A phenylalanine near the C terminus of the target, a DUF4019 domain-containing protein from Vibrio, projects from a strand into the site addressed here by a 124-residue nanobody. Around it lie other aromatic and aliphatic side chains, a helical flank and a proline-containing loop.

Target sequence: MLRILTLLLSCWAASVAASSNRVEQVADAWLTIVDSGEYAVSWRKSDEFFQSQISEEEWLAAVEKARNPLGEKVSRELVDKQVHADLPSAPSGDYLFITYRTDFETKLATKETLILRDNRGHWGVVGYFVE

Starting nanobody: QVKLEESGGGLVQAGGSLRLSCAASERFLPLGYRAWFRQAPGAEREFVAVISWVTGSTYYADSVKGRFTISRDNAKVTVYLQMNNLKREDTAVYFCAVILFGVVSPSEEDYDYWGQGTQVTVSS

Here is the predicted structure of the unmutated complex.
């Protein structure tokens, strides 16, 4: 009985640990740059497709508008991941949508969506939304 | 620059239907959100519906729920608004709007790019 439950918990924990991979490390690093207010750096560290969609100046204006009213990040929890292959009218390849539930100083339970692209083995950010 | 073109507006009798379309330029590939807003004469622009381009998740203003459907064609860079059971109070200029990055909300100030609008007139 107890050994069977331990094996199930171990398999379940290993599956959760396997979801912590290189792409999540890229996502966490990029969000840390944004959380620190280094918005120009976040643009420079993004995927080339992202940079082609929005200039650094446009990005600074957009991300300042999104993040400045929220204050400091208090906590962030990954709540969903979805893989999409070959998005319409976008560069070919795999895309990862990561959804977070994030508490900020001024707003609780905020939804963040981060989109990353696999560009020939190099994951990079191509979208960021706060709801 | 993102260019948005609305089409499908016109004159329709109450109880009728229209389908609005919003196309982006051929080189624009927004991974963000698309919305419809409308502005009746003498009123402020109001939110109608929004769709996530990738996930297809939707949200509607209460005044249009059950009558309007927002949808997308992922093969084309096009979003639609199917408007059924139209009422006189639906008479307005309808605007397509896009959020590329940043805040997603029903507030018009959070949208980055706007179309020129298409007139919808519902007659009794």
């Amino acid at each position: 009985m107890l050994r069977i439950l331990t094996l199930l918990l171990s398999c379940w924990a290993a599956s959760v640990a396997a979801s912590s991979n290189r792409v999540e490390q890229v996502a966490d690093a990029w969000l840390t740059i944004v959380d620190s207010g280094e918005y120009a750096v976040s643009w420079r560290k993004s995927d080339e497709f992202f940079q082609s969609q929005i200039s650094e100046e446009e990005w600074l204006a957009a991300v300042e508008k999104a993040r400045n009213p929220l204050g400091e990040k208090v906590s962030r929890e990954l709540v969903d991941k979805q893989v999409h292959a070959d998005l319409p009218s976008a560069p070919s390849g795999d895309y990862l949508f990561i959804t977070y539930r994030t508490d900020f100083e001024t707003k609780l339970a905020t939804k963040e969506t981060l989109i990353l692209r696999d560009n020939r083995g190099h994951w990079g950010v191509v979208g960021y939304f706060v709801e | 620059q993102v260019k948005l073109e609305e089409s499908g507006g016109g004159l329709v009798q109450a109880g009728g239907s229209l389908r609005l379309s919003c196309a982006a330029s051929e080189r624009f590939l927004p991974l963000g959100y698309r919305a419809w807003f409308r502005q009746a004469p003498g009123a402020e622009r109001e939110f109608v519906a929004v769709i996530s381009w990738v996930t297809g998740s939707t949200y509607y203003a209460d005044s249009v729920k059950g009558r309007f459907t927002i949808s997308r064609d992922n093969a084309k860079v096009t979003v639609y608004l199917q408007m059924n059971n139209l009422k006189r109070e639906d008479t307005a200029v309808y605007f397509c709007a896009v959020i590329l990055f940043g805040v997603v909300s029903p507030s018009e100030e959070d949208y980055d790019y706007w179309g020129q609008g298409t007139q919808v007139t519902v007659s009794s």

Every structure here is computed, and every statement about binding is drawn from those models rather than from measurement.

That phenylalanine is target F129, met at the start by binder Y33 of CDR1 and by I99 and V104 of CDR3. Binder L31 rests on target F49, L87, I115 and V126, and binder F101 on target F50, I54, W59 and G127. The backbone of binder G102 hydrogen-bonds to that of target Y128 and V130, and binder D110 forms a salt bridge with target K65. Each variant is made from, and compared with, the best design so far, called the template.

The first variant combines L31→F, T55→S and G102→L, and it comes out ahead in the prediction. The pose shifts. Binder F31 keeps target L87 and I115 but trades F49 and V126 for Y95, F97 and F129, an aromatic setting that should suit a ring. Binder L102 lays a side chain on target F129 and V130, where glycine offered only backbone, and S55 in CDR2 grazes target K111 and E131, where threonine had no steady partner. CDR1 gains contacts with target S89 and F50, while binder Y33, V54 and N74 lose their packing on target F129, F97 and P88, respectively. The mutations cannot be credited separately here, and all three enter the template.

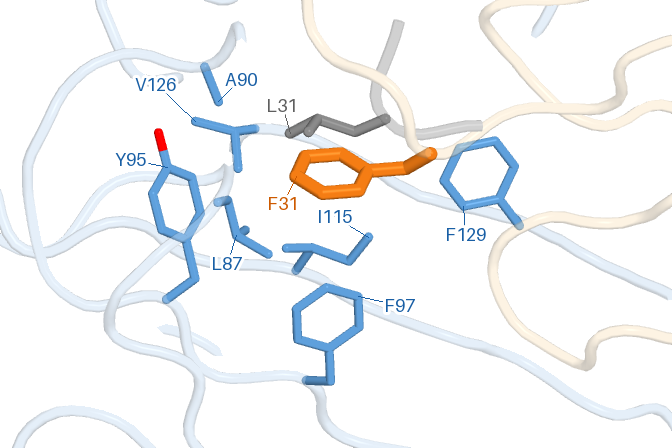
Binder L31→F among target L87, Y95, F97, I115 and F129, with the old side chain gray, the new one orange and target residues blue. Dashes in these pictures mark polar contacts in a single prediction; a bond that most other predictions lack is treated as absent in the text.

P30→S, in CDR1, scores below the template. The proline only brushes target A90, yet with serine the model finds no reliable pose. Since proline restricts the backbone, its role may be to shape the loop that presents binder L29 and F31.

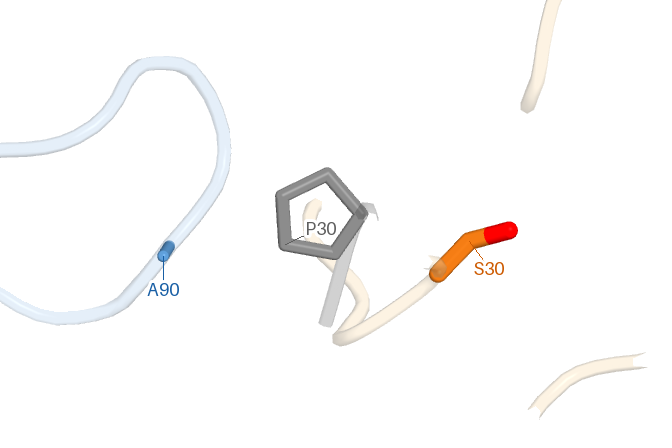
Binder P30→S beside target A90.

With L102→A, predicted affinity is essentially unchanged. The leucine's packing on target F129 and V130 dwindles to a light touch on F129, but the neighboring binder V103 settles onto target A66 and V130, which may compensate. The template keeps leucine.

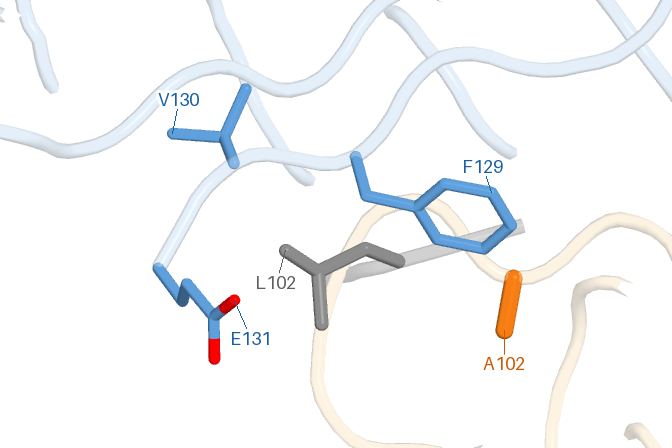
Binder L102→A near target F129, V130 and E131.

The pair R27→K and S55→A scores level with the template and is not retained. Lysine, like arginine, lies against target S89 and hydrogen-bonds to the backbone of A90, as befits an exchange of long, basic side chains. Alanine preserves serine's glancing contact with target E131, suggesting that the hydroxyl contributes little in this pose.

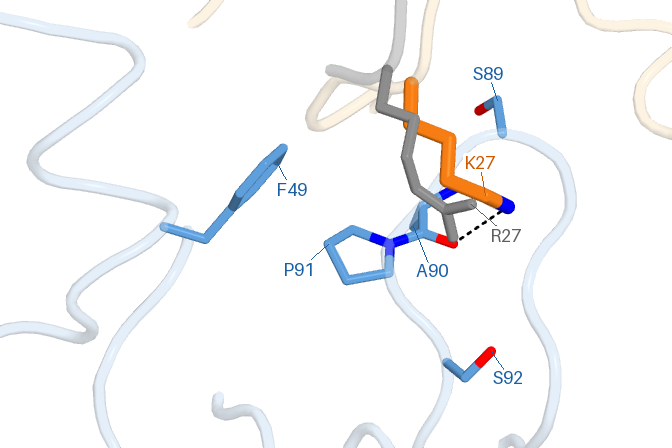
Binder R27→K at the target loop of S89, A90, P91 and S92.

Rewriting CDR1 with R27→V, F28→M and L29→F makes no appreciable difference to the calculation. Binder V27 gives up the hydrogen bond to target A90 and leans on A90 and P91. Binder M28 retains the main-chain bond to target S89, which needs no particular side chain. Binder F29 stays on target F49, F50 and V126, leaves Q53, and reaches P91, Y95 and R117. The wider contact brings no net gain, and the template stands.

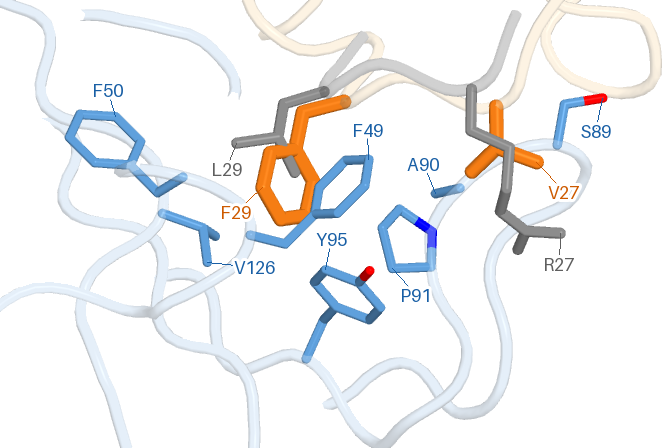
Binder L29→F and R27→V with target F49, F50, A90, P91, Y95 and V126.

The variant carrying F31→A and L100→A falls far behind in the prediction. It cannot be placed with confidence. A methyl group cannot fill the space that binder F31 occupies among target L87, Y95, F97, I115 and F129, whereas binder L100 only skims target Q53 and F129. Loss of the ring is therefore the likelier cause, although the two mutations are not separated.

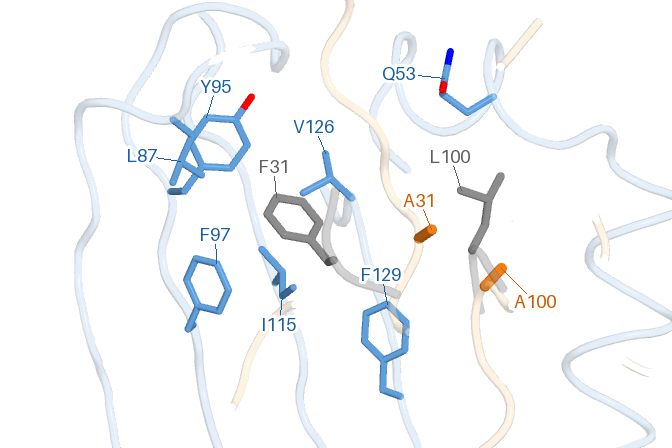
Binder F31→A and L100→A, laid onto the template's pose, with target Q53, L87, Y95, F97, I115 and F129.

Y113→K is neither favored nor disfavored. The tyrosine's marginal contact with target Q53 disappears, lysine finds no lasting partner, and binder S107 gains a hydrogen bond to target K65. This end of CDR3 seems tolerant, and the template keeps tyrosine.

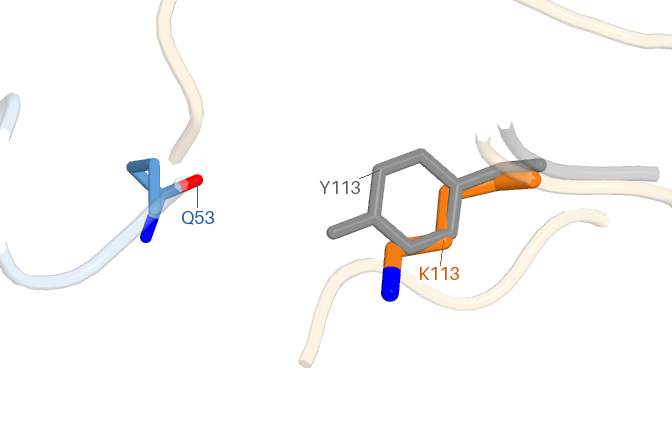
Binder Y113→K beside target Q53.

When L29→P, P30→Y and E109→D are made together, predicted affinity decreases. No dependable pose emerges. In the template, binder L29 covers target F49, F50, Q53 and V126, and binder E109 forms a salt bridge with target K65. Moving the proline one place may both remove packing and bend CDR1 differently, and the shorter aspartate may reach the lysine less easily. Any of these could be responsible.

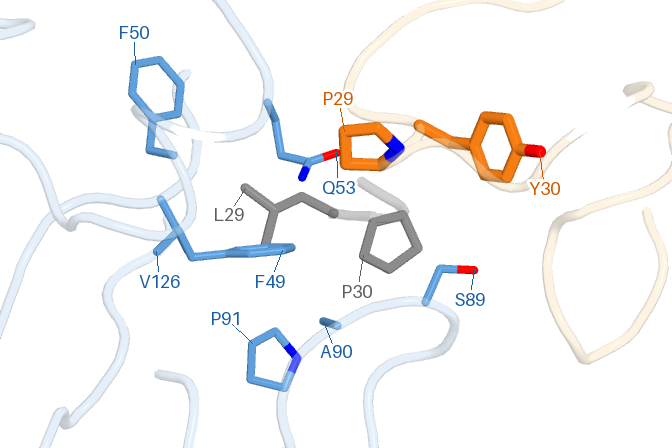
Binder L29→P and P30→Y with target F49, F50, Q53, A90 and V126.

The combination of F31→L and L102→A is disfavored by the calculation. Its pose is uncertain, but the comparison is informative because L102→A alone is neutral. The loss thus points to binder position 31, at least with alanine at 102. Leucine is hydrophobic too, but it probably matches target Y95, F97 and F129 less well than a broad, flat ring does.

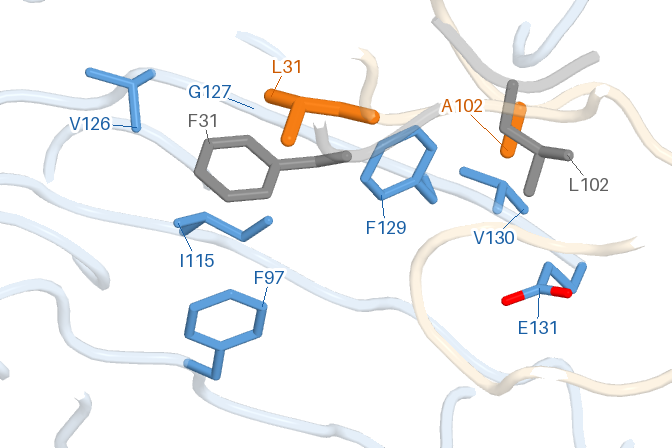
Binder F31→L and L102→A with target F97, I115, V126, F129 and V130.

With Y33→D, S52→Y and Y113→S, the design scores far below the template. The model no longer settles on a pose. Binder Y33 and S52 both sit lightly against target E131, so aspartate may bring like charges together, while tyrosine at 52 may crowd the same spot. Binder position 113, which tolerates lysine, is the weaker suspect.

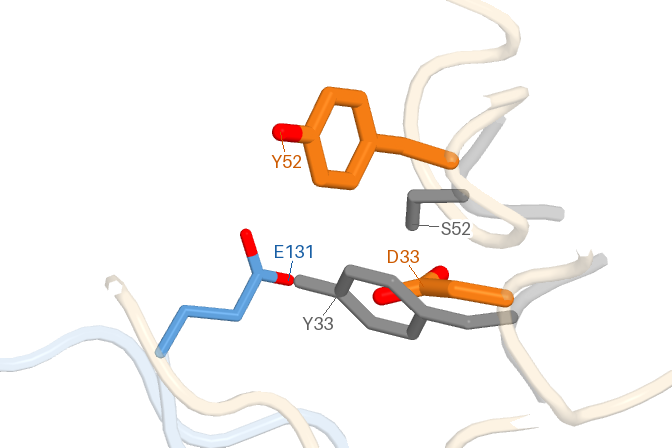
Binder Y33→D and S52→Y around target E131.

With P106→T, in CDR3, predicted affinity increases greatly. Neither residue makes steady contact with the target, so local contacts do not explain the result. Elsewhere, binder Y33 regains target F129, binder F101 packs against target G127, and the backbone of binder L29 bonds to target Q53, while binder V77 leaves target S89. Releasing the proline's constraint may let CDR3 seat itself better. This variant becomes the template.

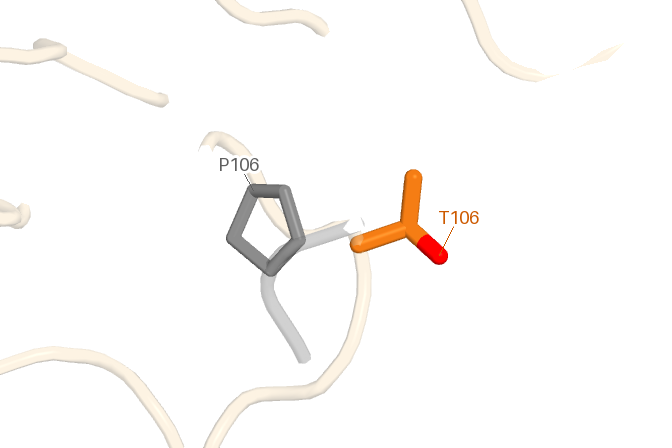
Binder P106→T, with the earlier binder laid onto the new pose and no target residue near enough to draw.

W53→G together with I99→K scores above the template. Binder W53 had rested on target F97, a contact glycine cannot make, and position 99 has no steady partner before or after. Binder S55 gains a hydrogen bond to target E131, while binder L29 loses its packing on target F50 and its bond to Q53, and binder V77 parts from target P88. Removing the bulky indole may let CDR2 approach the glutamate, but the lysine could also contribute. Both mutations are carried forward.

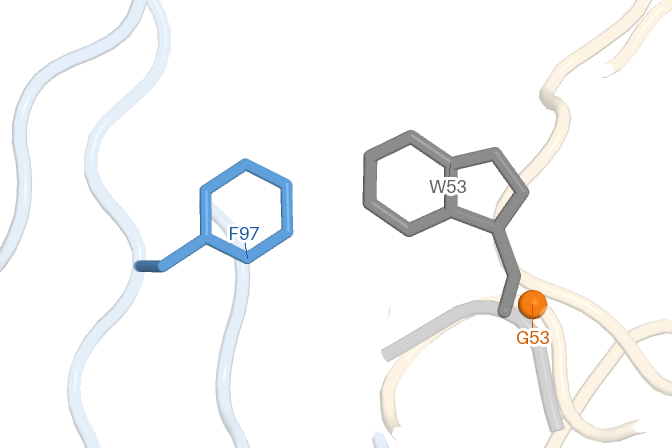
Binder W53→G beside target F97.

The calculation strongly disfavors nothing less than the full set here, F28→I, P30→F and S55→I, so the share of each is unknown. The variant has no trustworthy pose. Isoleucine at 55 cannot supply serine's hydrogen bond to target E131. The other mutations remove the CDR1 proline and add a branched residue where the binder backbone bonds to target S89, which may distort the loop.

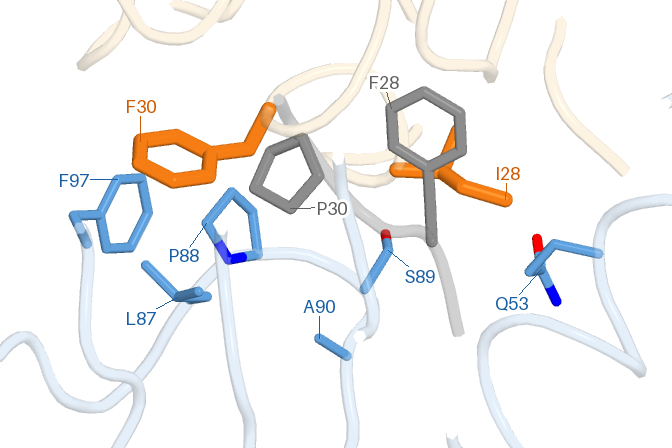
Binder F28→I and P30→F along target L87, P88, S89 and A90.

Pairing P30→S with V103→T puts the design behind in the prediction. Binder T103 keeps target V130 but loses A66. In CDR1, the backbone bond to target S89 passes from binder F28 to R27, F28 replaces L29 on target F49, and binder F31 loses target Y95. This slippage fits the idea that proline holds the loop in register.

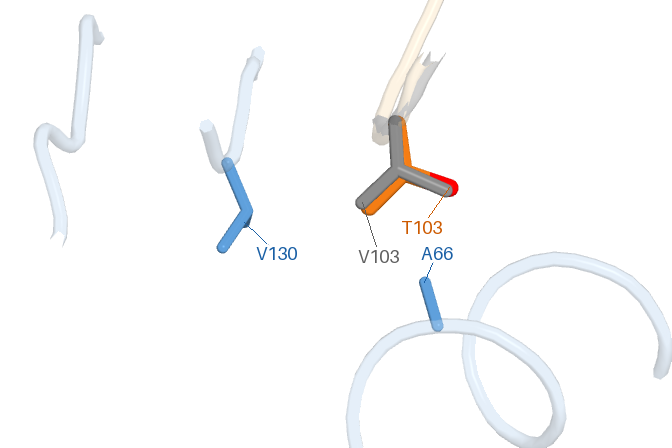
Binder V103→T with target A66 and V130.

Pairing V103→T with S107→D leaves predicted affinity about where it was. Threonine again holds target V130 without A66, and binder D107 just reaches target K65, where serine had no steady contact. Unless the aspartate masks a cost, threonine is tolerated, which implicates P30→S in the preceding loss. Neither mutation is kept.

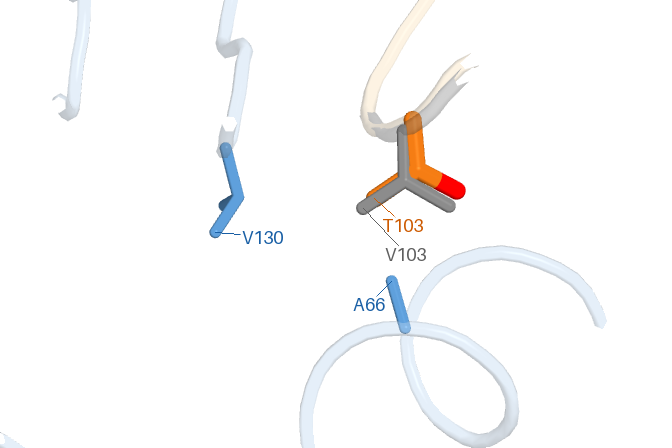
Binder V103→T, in the variant with S107→D, near target A66 and V130.

V104→P with D112→N comes out even with the template, which stays as it is. Binder V104 has no steady contact in this pose, and proline only grazes target V130. At binder position 112, acid and amide alike sit at the fringe of target I54, so little appears to be at stake.

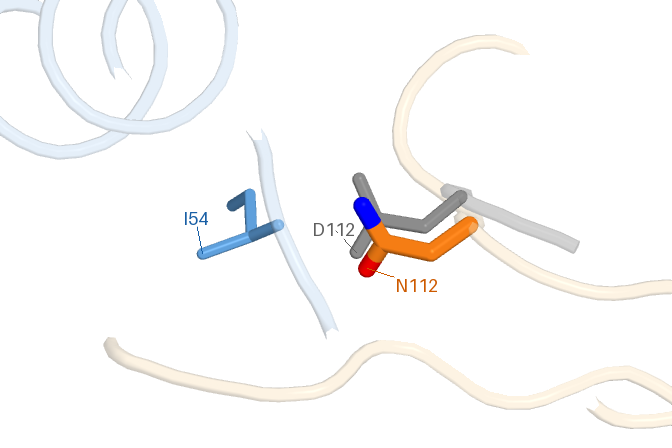
Binder D112→N beside target I54.

The best design overall carries L31→F, W53→G, T55→S, I99→K, G102→L and P106→T. It scores far above the starting nanobody, and its interface is modelled with confidence.

Final sequence: QVKLEESGGGLVQAGGSLRLSCAASERFLPFGYRAWFRQAPGAEREFVAVISGVSGSTYYADSVKGRFTISRDNAKVTVYLQMNNLKREDTAVYFCAVKLFLVVSTSEEDYDYWGQGTQVTVSS

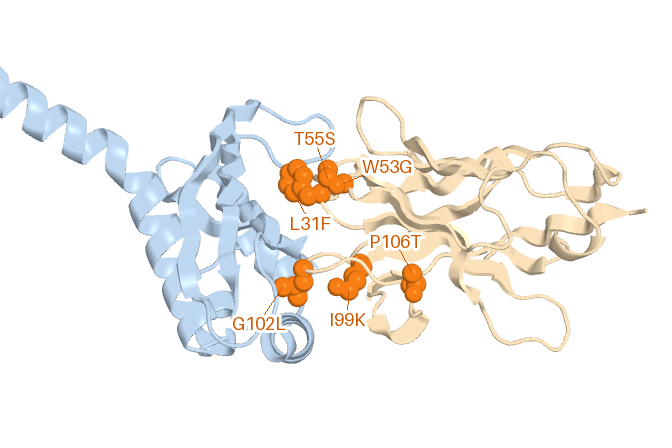
The final complex, with the target pale blue, the binder pale orange and the side chains that differ from the start as orange spheres.

The predictions favor a binder that covers this target's hydrophobic surface with both CDR1 and CDR3. In CDR1 they favor an aromatic ring at 31 against target L87, Y95, F97, I115 and F129, proline at 30, and leucine or phenylalanine at 29 against target F49 and V126. Binder position 28 bonds to target S89 through its backbone and accepts methionine as well as phenylalanine.

In CDR3, binder F101, never varied, lies on target F50, I54, W59 and G127. Binder L102 ends up against target W59, A62, V63, A66 and Y128 and pairs its backbone with Y128 and V130, although alanine serves equally in an earlier template. Threonine is preferred to proline at binder position 106, apparently for the loop's sake. Polar contacts complete the modelled site, with the small hydroxyl side chains of binder S52 and S55 bonding to target E131 and binder D110 pairing with target K65.

The calculation disfavors shrinking binder F31 or replacing P30. On the less direct evidence of combined mutations, it also disfavors adding acidic or bulky side chains beside target E131.